The target was the RNA polymerase-binding protein DksA from Oceanidesulfovibrio, possibly a single domain of it: MEIDTIRQKLDERFRFVREEEDRLRALRAELQEKLMEPAERGQQEQELSQINSEIENLENESVKLREALARADAGSYGMCSSCGRNIESTRLDAIPWTELCIDCAQAQETGA

The starting binder was a nanobody: QVQLVESGGGLVQAGGSLRLSCGASGTTRRLNETGWYRQASGKQRELVASIKDNDSTNYADSVKGRFTISRDNAKNTVYLQMNSLKPEDTAVYYCKATKPGGENLLEYWGQGTQVTVSS

Predicted complex (target, then binder):
């Protein structure tokens, strides 16, 4: 895959992640501004906790996408950092920032 | 905990229409890819239609021109509009969605909704 195509795909995913962060921050702000009866405060706190967790995950994805762009510019994108083989294209489509092929990713989860 | 709930299934005569809905609960973020799969009695589950976060869609050849997948981001819901239904469309329709979880792809499935098309 040519570098320009890799950059375009990563930029599209970065735009999606940033747009979703912005949407969730707006939703959080709206939820925080609502006046709630005492009986509703527990549900509100659960919703805020869920939204905060999702924003954090998206922020982490943004960082991972920036790091992936750097690897693309350096010419190392799409190579497994553990075994050196090419990462499966379907895996890169689903997890654009991955540095591990499926086999090595599974081994890392089990502590190997 | 993400849960997918399908609705909109039922009994319809051939040539009719149904709209399936897949609502996501336990998350407010848009999922990376959502798709509809179907399983007729005695057959393997097959992809019907999918939509990615960039609005790219994919359809099985057997439903092209009759089914339309769409997304309402405000409701975190994906729809399958099924027109010109045929008896061979009879199946349980399942919603599947994915998102990344670190180095893994997390998959979520709904419980399914029955679609029955009578001749």
């Amino acid at each position: 895959m040519e570098i320009d195509t890799i950059r375009q795909k990563l930029d599209e995913r970065f735009r999606f992640v940033r747009e979703e962060e912005d949407r969730l921050r707006a939703l959080r702000a709206e939820l925080q501004e609502k006046l709630m009866e005492p009986a509703e405060r527990g549900q509100q706190e659960q919703e805020l906790s869920q939204i905060n967790s999702e924003i954090e995950n998206l922020e982490n994805e943004s960082v991972k996408l920036r790091e992936a762009l750097a690897r693309a510019d350096a010419g190392s994108y799409g190579m497994c950092s553990s075994c050196g083989r090419n990462i499966e294209s379907t895996r890169l489509d689903a997890i654009p920032w991955t540095e591990l092929c499926i086999d090595c990713a599974q081994a890392q989860e089990t502590g190997a | 905990q993400v849960q997918l709930v399908e609705s909109g299934g039922g009994l319809v005569q051939a040539g009719g229409s149904l709209r399936l809905s897949c609502g996501a609960s336990g998350t407010t973020r848009r999922l990376n890819e959502t798709g509809w799969y179907r399983q007729a009695s005695g057959k393997q589950r097959e992809l019907v239609a999918s939509i990615k976060d960039n609005d790219s869609t994919n359809y099985a050849d057997s439903v092209k021109g009759r089914f339309t997948i769409s997304r309402d981001n405000a409701k975190n819901t994906v729809y399958l509009q099924m027109n010109s239904l045929k008896p061979e469309d009879t199946a349980v329709y399942y919603c599947k969605a994915t998102k990344p979880g670190g180095e893994n792809l997390l998959e979520y499935w709904g419980q399914g909704t029955q679609v029955t098309v009578s001749s």

Residues are numbered sequentially along each chain, with no antibody numbering scheme. The site combined a helical surface, where the target's F16 and L58 lay among charged residues such as R13, E20 and E54, with a patch running from R91 to L100. The binder's CDR1 and CDR2 loops faced the helices, and CDR3 reached the patch. All structures were computed, and each effect reported here rests on a model's assessment of the interface, not on measurement. Each step was made on the best design so far, called the reference, and compared with it.

The first step was E103R, in CDR3. The binder's glutamate had formed a salt bridge and a backbone hydrogen bond with target R91, hydrogen-bonded to T98, and rested against T98 and L100. Per the model, the mutation probably impaired recognition of the target. The binder could no longer be placed reliably, plausibly because a positive charge now faced R91.

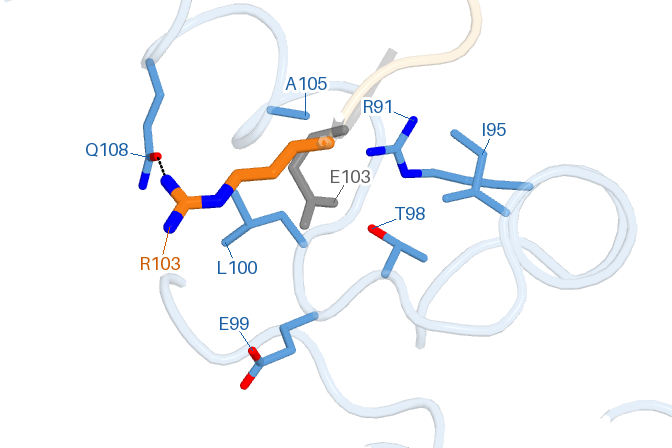
E103R is shown near target R91, T98 and L100, with the old side chain gray, the new one orange and target residues blue. In every panel, a dashed line is a polar contact in that particular model; the discussion ignores those that don't recur across predictions.

The second step, N54F, replaced a CDR2 asparagine that only grazed target E12. The variant looked like neither a better nor a worse binder in the prediction, and was not kept. The ring lay against target R15, F16 and E19, but binder T28 and R29 lost hydrogen bonds to target E54, so gains and losses may have cancelled.

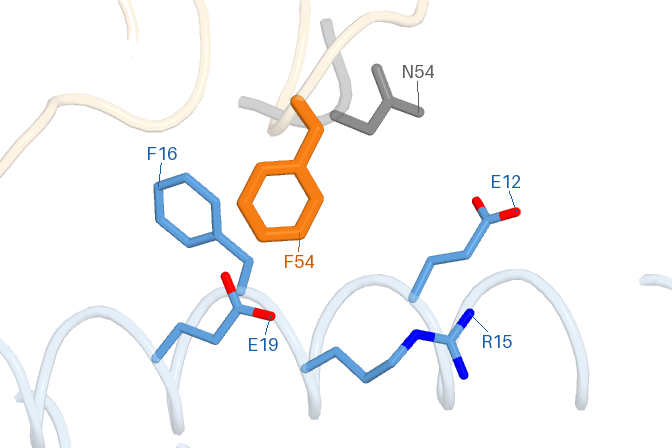
N54F is shown with target E12, R15, F16 and E19.

Next came G26E+T27S+R30K+E103Q. In CDR1, G26 had brushed target Q50 and E54, T27 had hydrogen-bonded to E54, and R30 had touched F16 and paired with E20. E103 had held target R91. The set appeared to impair predicted binding severely, and no dependable complex emerged. Glutamine keeps glutamate's shape but cannot form its salt bridge, one possible cause among several.

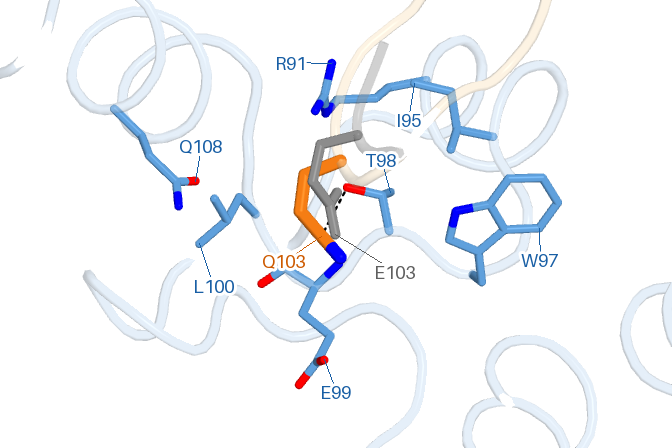
E103Q is shown with target R91, T98 and L100.

The fourth step was T28W+R30G+D53N+G102P. Binder T28 had hydrogen-bonded to target R23 and E54, R30 and D53 had formed salt bridges with E20 and R13 beside F16, and the backbone of G102 had bonded to W97. Relative to the reference, predicted binding deteriorated. The binder's placement became uncertain; removing charge pairs while altering the flexibility of two loops could account for this.

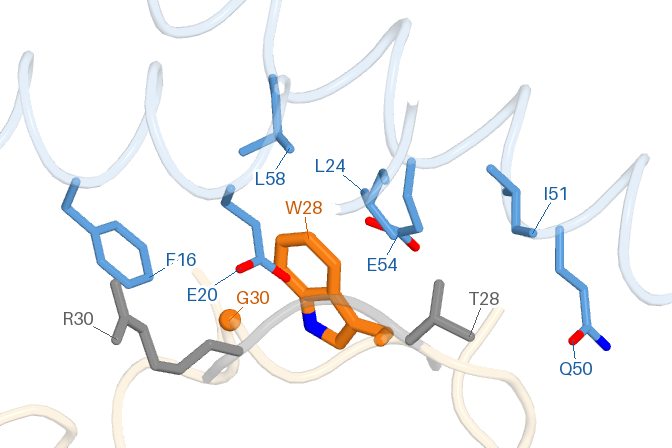
T28W and R30G are shown with target F16, E20, I51 and E54.

The fifth step was T28H alone, at the threonine that bonded to target R23 and E54. The model indicated a probable improvement, and this variant became the reference. Histidine kept the backbone hydrogen bonds, reached target L27, E47 and I51, and hydrogen-bonded to E47. Binder G26 gained a bond to Q50, while R29 let go of E54. A ring that was both flat and polar seemed to suit this partly hydrophobic, partly acidic surface.

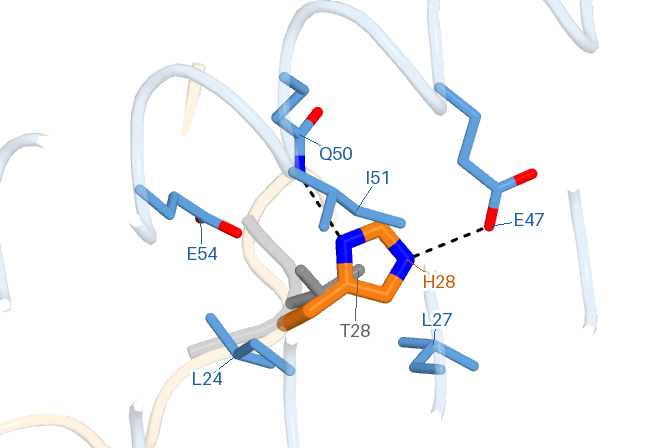
T28H is shown with target L27, E47, I51 and E54.

The sixth step combined R29Y+E103F+N104Y+L105I. Binder R29 had met target L58 and E61, E103 had paired with R91, N104 had skimmed I95 and E109, and L105 had touched A94. Per the model, recognition of the target probably suffered greatly. No credible binding arrangement remained. The exchange of charged residues for aromatic ones may have been responsible, though no mutation was isolated.

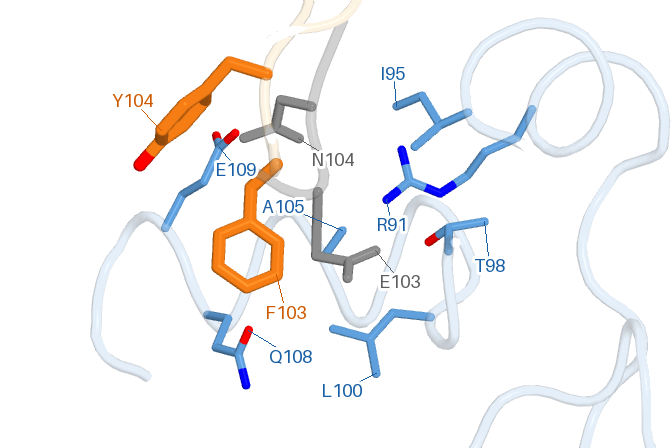
E103F and N104Y are shown with target R91, I95, L100 and E109.

The seventh step was R30V+L31F+N54F+G101K. Binder R30 had touched target F16 and paired with E20, but also lay near the like-charged R23; the other three had no stable contacts. The variant looked like a better binder in the model and became the reference. V30 nestled among target F16, E20, L24, E54 and L58, and F54 covered R15, F16, E19 and E20. F31 scarcely reached F16, and K101 made no lasting contact. Valine plausibly filled a hydrophobic hollow while removing repulsion, but the gain belonged to the whole set.

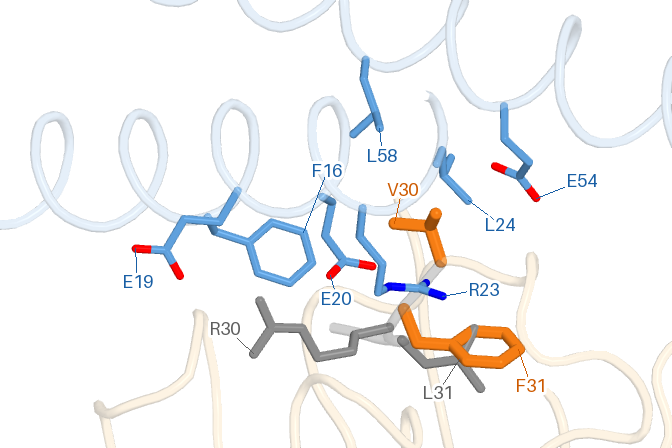
R30V and L31F are shown with target F16, E20, R23, L24 and L58.

In the eighth step, H28V+V30I+D55F+P100A, the histidine had been contacting target Q50 and I51, and V30 had occupied its hollow. Binder D55 had paired with target R15, and P100 had leaned on W97. The mutations appeared to weaken modelled binding. The binder shifted: V28 met E54, I30 met F16, V17 and E20, F55 only grazed E12, and A100 touched I95 and W97. Added hydrophobic surface apparently did not repay the lost polar bonds and altered fit.

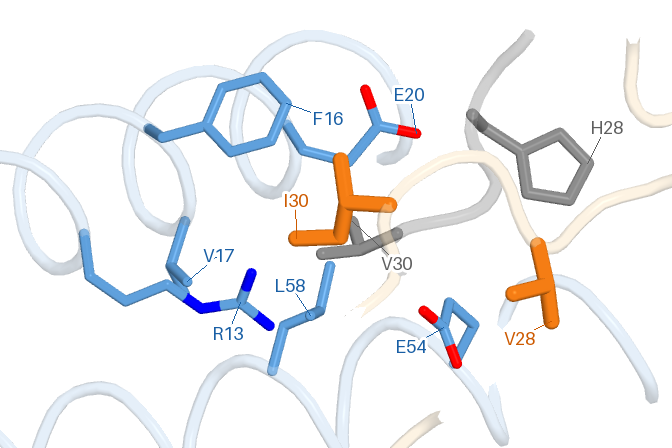
V30I and H28V are shown with target F16, V17, E20 and E54, with the old binder overlaid on the new pose.

The ninth step, S56R, changed a CDR2 serine with no persistent target contact. Predicted binding deteriorated relative to the reference. The arginine found no steady partner either, and although CDR1 traded some hydrogen bonds, the contacts did not explain the decline.

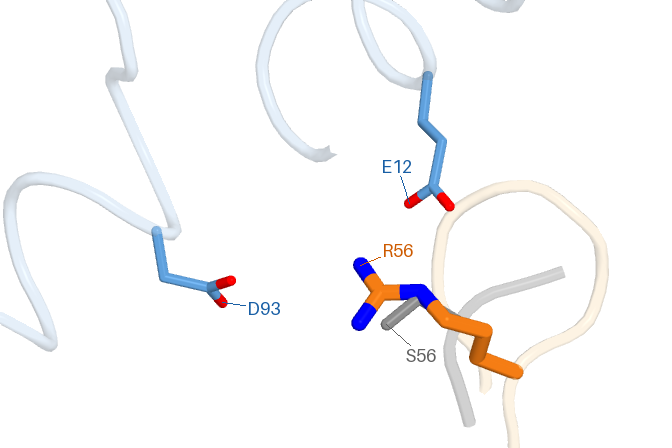
S56R is shown with target E12 and D93.

The tenth step was R29L. By then the binder's arginine bonded to target R23 only through its backbone. The computed effect was probably negligible, and the reference stayed. Leucine just brushed target E54, binder H28 turned from Q50 to E47, and the backbone of V30 bonded to E54. The arginine side chain thus seemed dispensable in this setting.

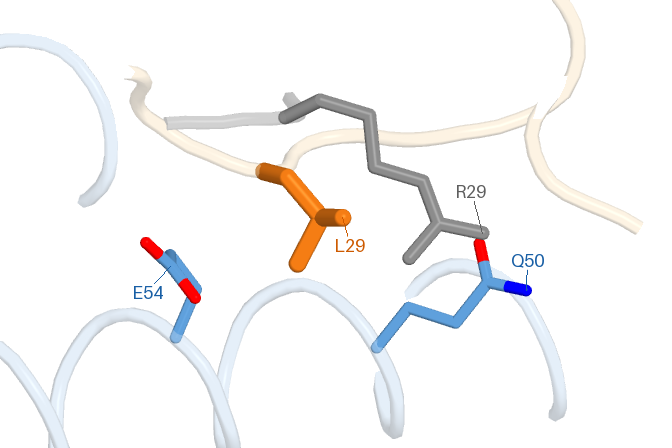
R29L is shown with target Q50 and E54.

The eleventh step, R29K+E103G+N104D+L105Y, changed that same arginine, the glutamate paired with target R91, the asparagine near E109, and the leucine against A94 and I95. Per the model, recognition was probably much impaired, with no trustworthy placement of the binder. Glycine removed the salt bridge and aspartate may have repelled target E109, but their effects could not be separated.

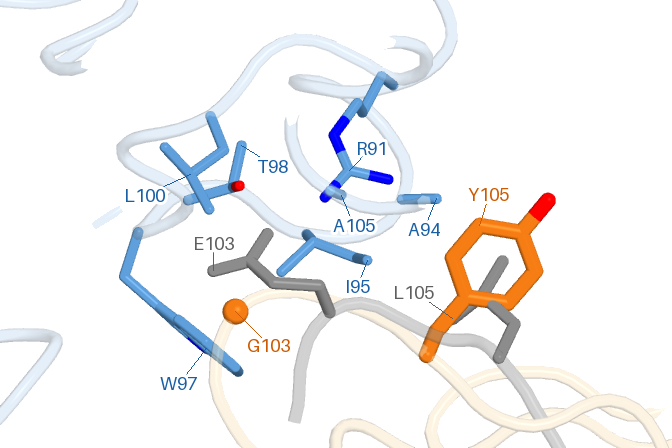
E103G and L105Y are shown with target R91, A94, I95 and L100.

The twelfth step was K52S+S56G+K99I+P100W. Binder K52 had bonded to the backbone of target D93, K99 had paired with E54, P100 had touched W97, and S56 had been free. The variant looked like a far worse binder in the prediction. The binder moved, and while W100 spread over target A94, I95 and W97, the other new residues made no stable contacts. The larger ring seemingly could not compensate for the lysines' lost bonds.

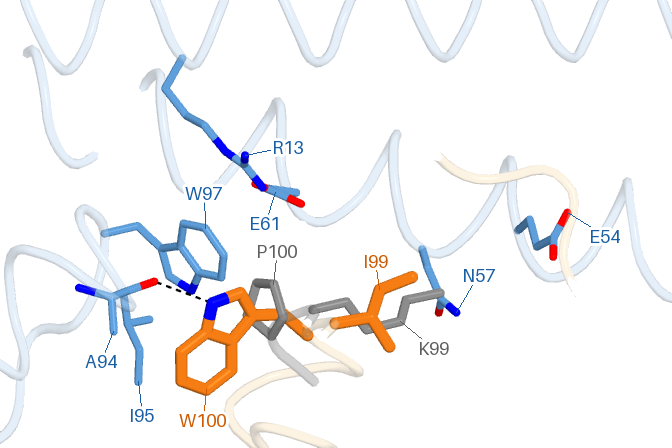
P100W and K99I are shown with target E54, A94, I95 and W97.

The thirteenth step was D53W+P100R+G102A+L105W. Binder D53 had paired with target R13 beside F16, while P100, G102 and L105 had lain along the A94, I95 and W97 patch, the glycine only lightly. The set appeared to impair predicted binding. In a shifted pose, W53 met target L10, R13, L65 and P96, R100 and W105 stayed on the patch, and A102 lost contact. Binder H28 left Q50 and I51. Extra bulk may have displaced the loops, besides costing the R13 salt bridge.

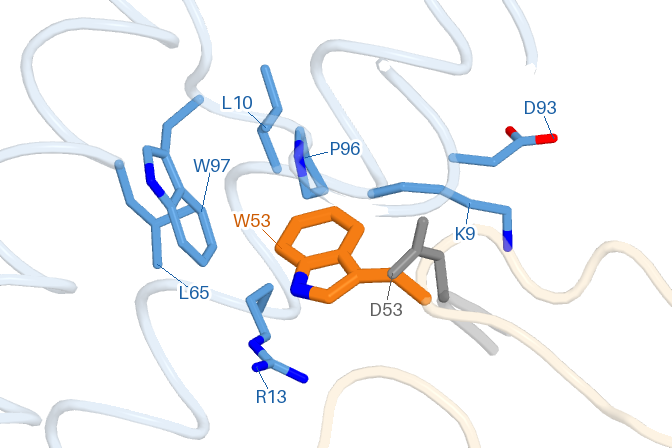
D53W is shown with target L10, R13, L65 and P96, with the old binder overlaid on the new pose.

The fourteenth step was V30N+N32Y+K52Y+S56K. Binder V30 had sat between target F16, L24 and L58, N32 had touched R13 and F16, K52 had bonded to D93, and S56 had no partner. Modelled binding deteriorated sharply. N30 and Y32 hydrogen-bonded to target R13 and E61, Y52 touched D93, and K56 formed a salt bridge with it. Yet the binder had moved, taking position 30 away from L24 and H28 away from I51. The new bonds were probably a poor exchange for the earlier fit.

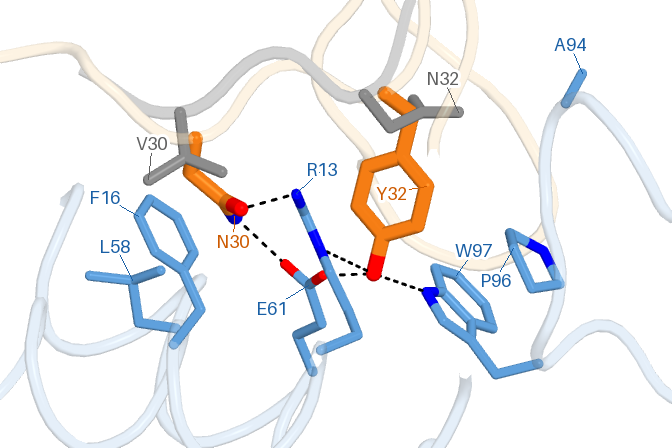
V30N and N32Y are shown with target R13, F16, L58 and E61, with the old binder overlaid on the new pose.

The fifteenth step was R29L+F54L+K99Y+P100I. Binder R29 had made its backbone bond to target R23, F54 had covered the surface around F16, K99 had paired with E54, and P100 had touched W97. The prediction was a probable improvement, and the variant became the reference. Y99 lay against target E54 and hydrogen-bonded to it and N57. I100 touched I95 and W97, and its backbone bonded to N57, as the backbone NH that proline lacks might allow. L54 retained R15 and F16, and L29 only skimmed E54. Since R29L alone had been neutral, the gain likely involved the other mutations.

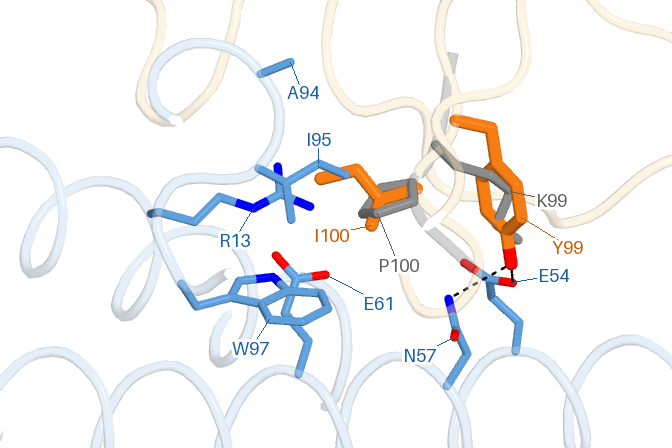
P100I and K99Y are shown with target E54, N57, I95 and W97.

The sixteenth step was L29I+L54V+Y99S+E103S. Binder L29 had grazed target E54, L54 had touched R15 and F16, Y99 had bonded to E54 and N57, and E103 had held R91, T98 and L100. Per the model, recognition was probably impaired. I29 and V54 largely preserved their predecessors' contacts, whereas S99 made none steadily and S103 kept only the backbone bond to R91. The serines were presumably too short to do the same work.

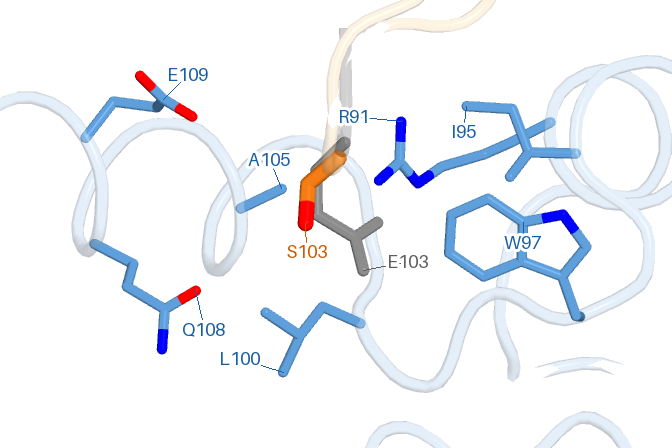
E103S is shown with target R91, I95 and L100.

The best design was therefore that of the fifteenth step, carrying T28H+R29L+R30V+L31F+N54L+K99Y+P100I+G101K. It was predicted to bind far better than the start, with a confidently modelled interface: QVQLVESGGGLVQAGGSLRLSCGASGTHLVFNETGWYRQASGKQRELVASIKDLDSTNYADSVKGRFTISRDNAKNTVYLQMNSLKPEDTAVYYCKATYIKGENLLEYWGQGTQVTVSS

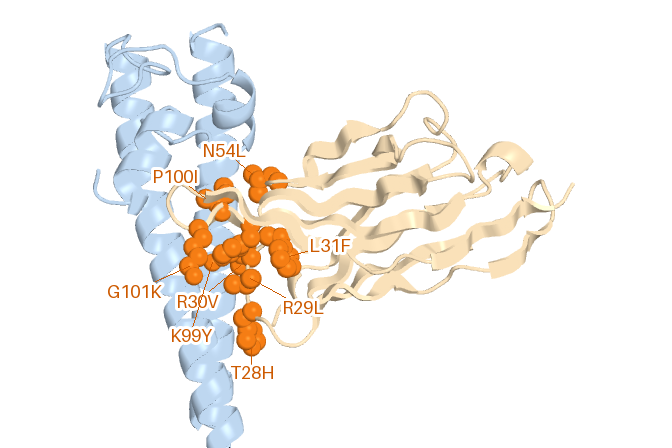
The whole final complex is shown with the target pale blue, the binder pale orange and the side chains that differ from the start as orange spheres.

The predictions favored a binder that gripped both the helices and the neighboring patch. On the helices, they favored histidine at binder position 28, against target E47 and I51, the only gain traced to a single mutation. The best design also had a compact hydrophobic residue at 30 between target F16 and L58, aspartate at 53 for R13, leucine at 54 over R15 and F16, and tyrosine at 99 for E54 and N57. Its framework residues R71 and N73 met target F16 and E20. On the patch, the predictions favored lysine at binder position 52 for the D93 backbone, isoleucine at 100 against I95 and W97, leucine at 105 against A94, and glutamate at 103 for R91 and T98.

Every variant that replaced binder E103 was predicted to bind less well, and arginine was unfavorable on its own there and at 56. Sets that shortened position 99, made 30 polar, or put tryptophan at 53 or 100 also fared poorly, though individual blame remained uncertain. Overall, the model preferred side chains that extended the existing fit, and every variant that shifted the binder's pose did worse, even when it made new contacts.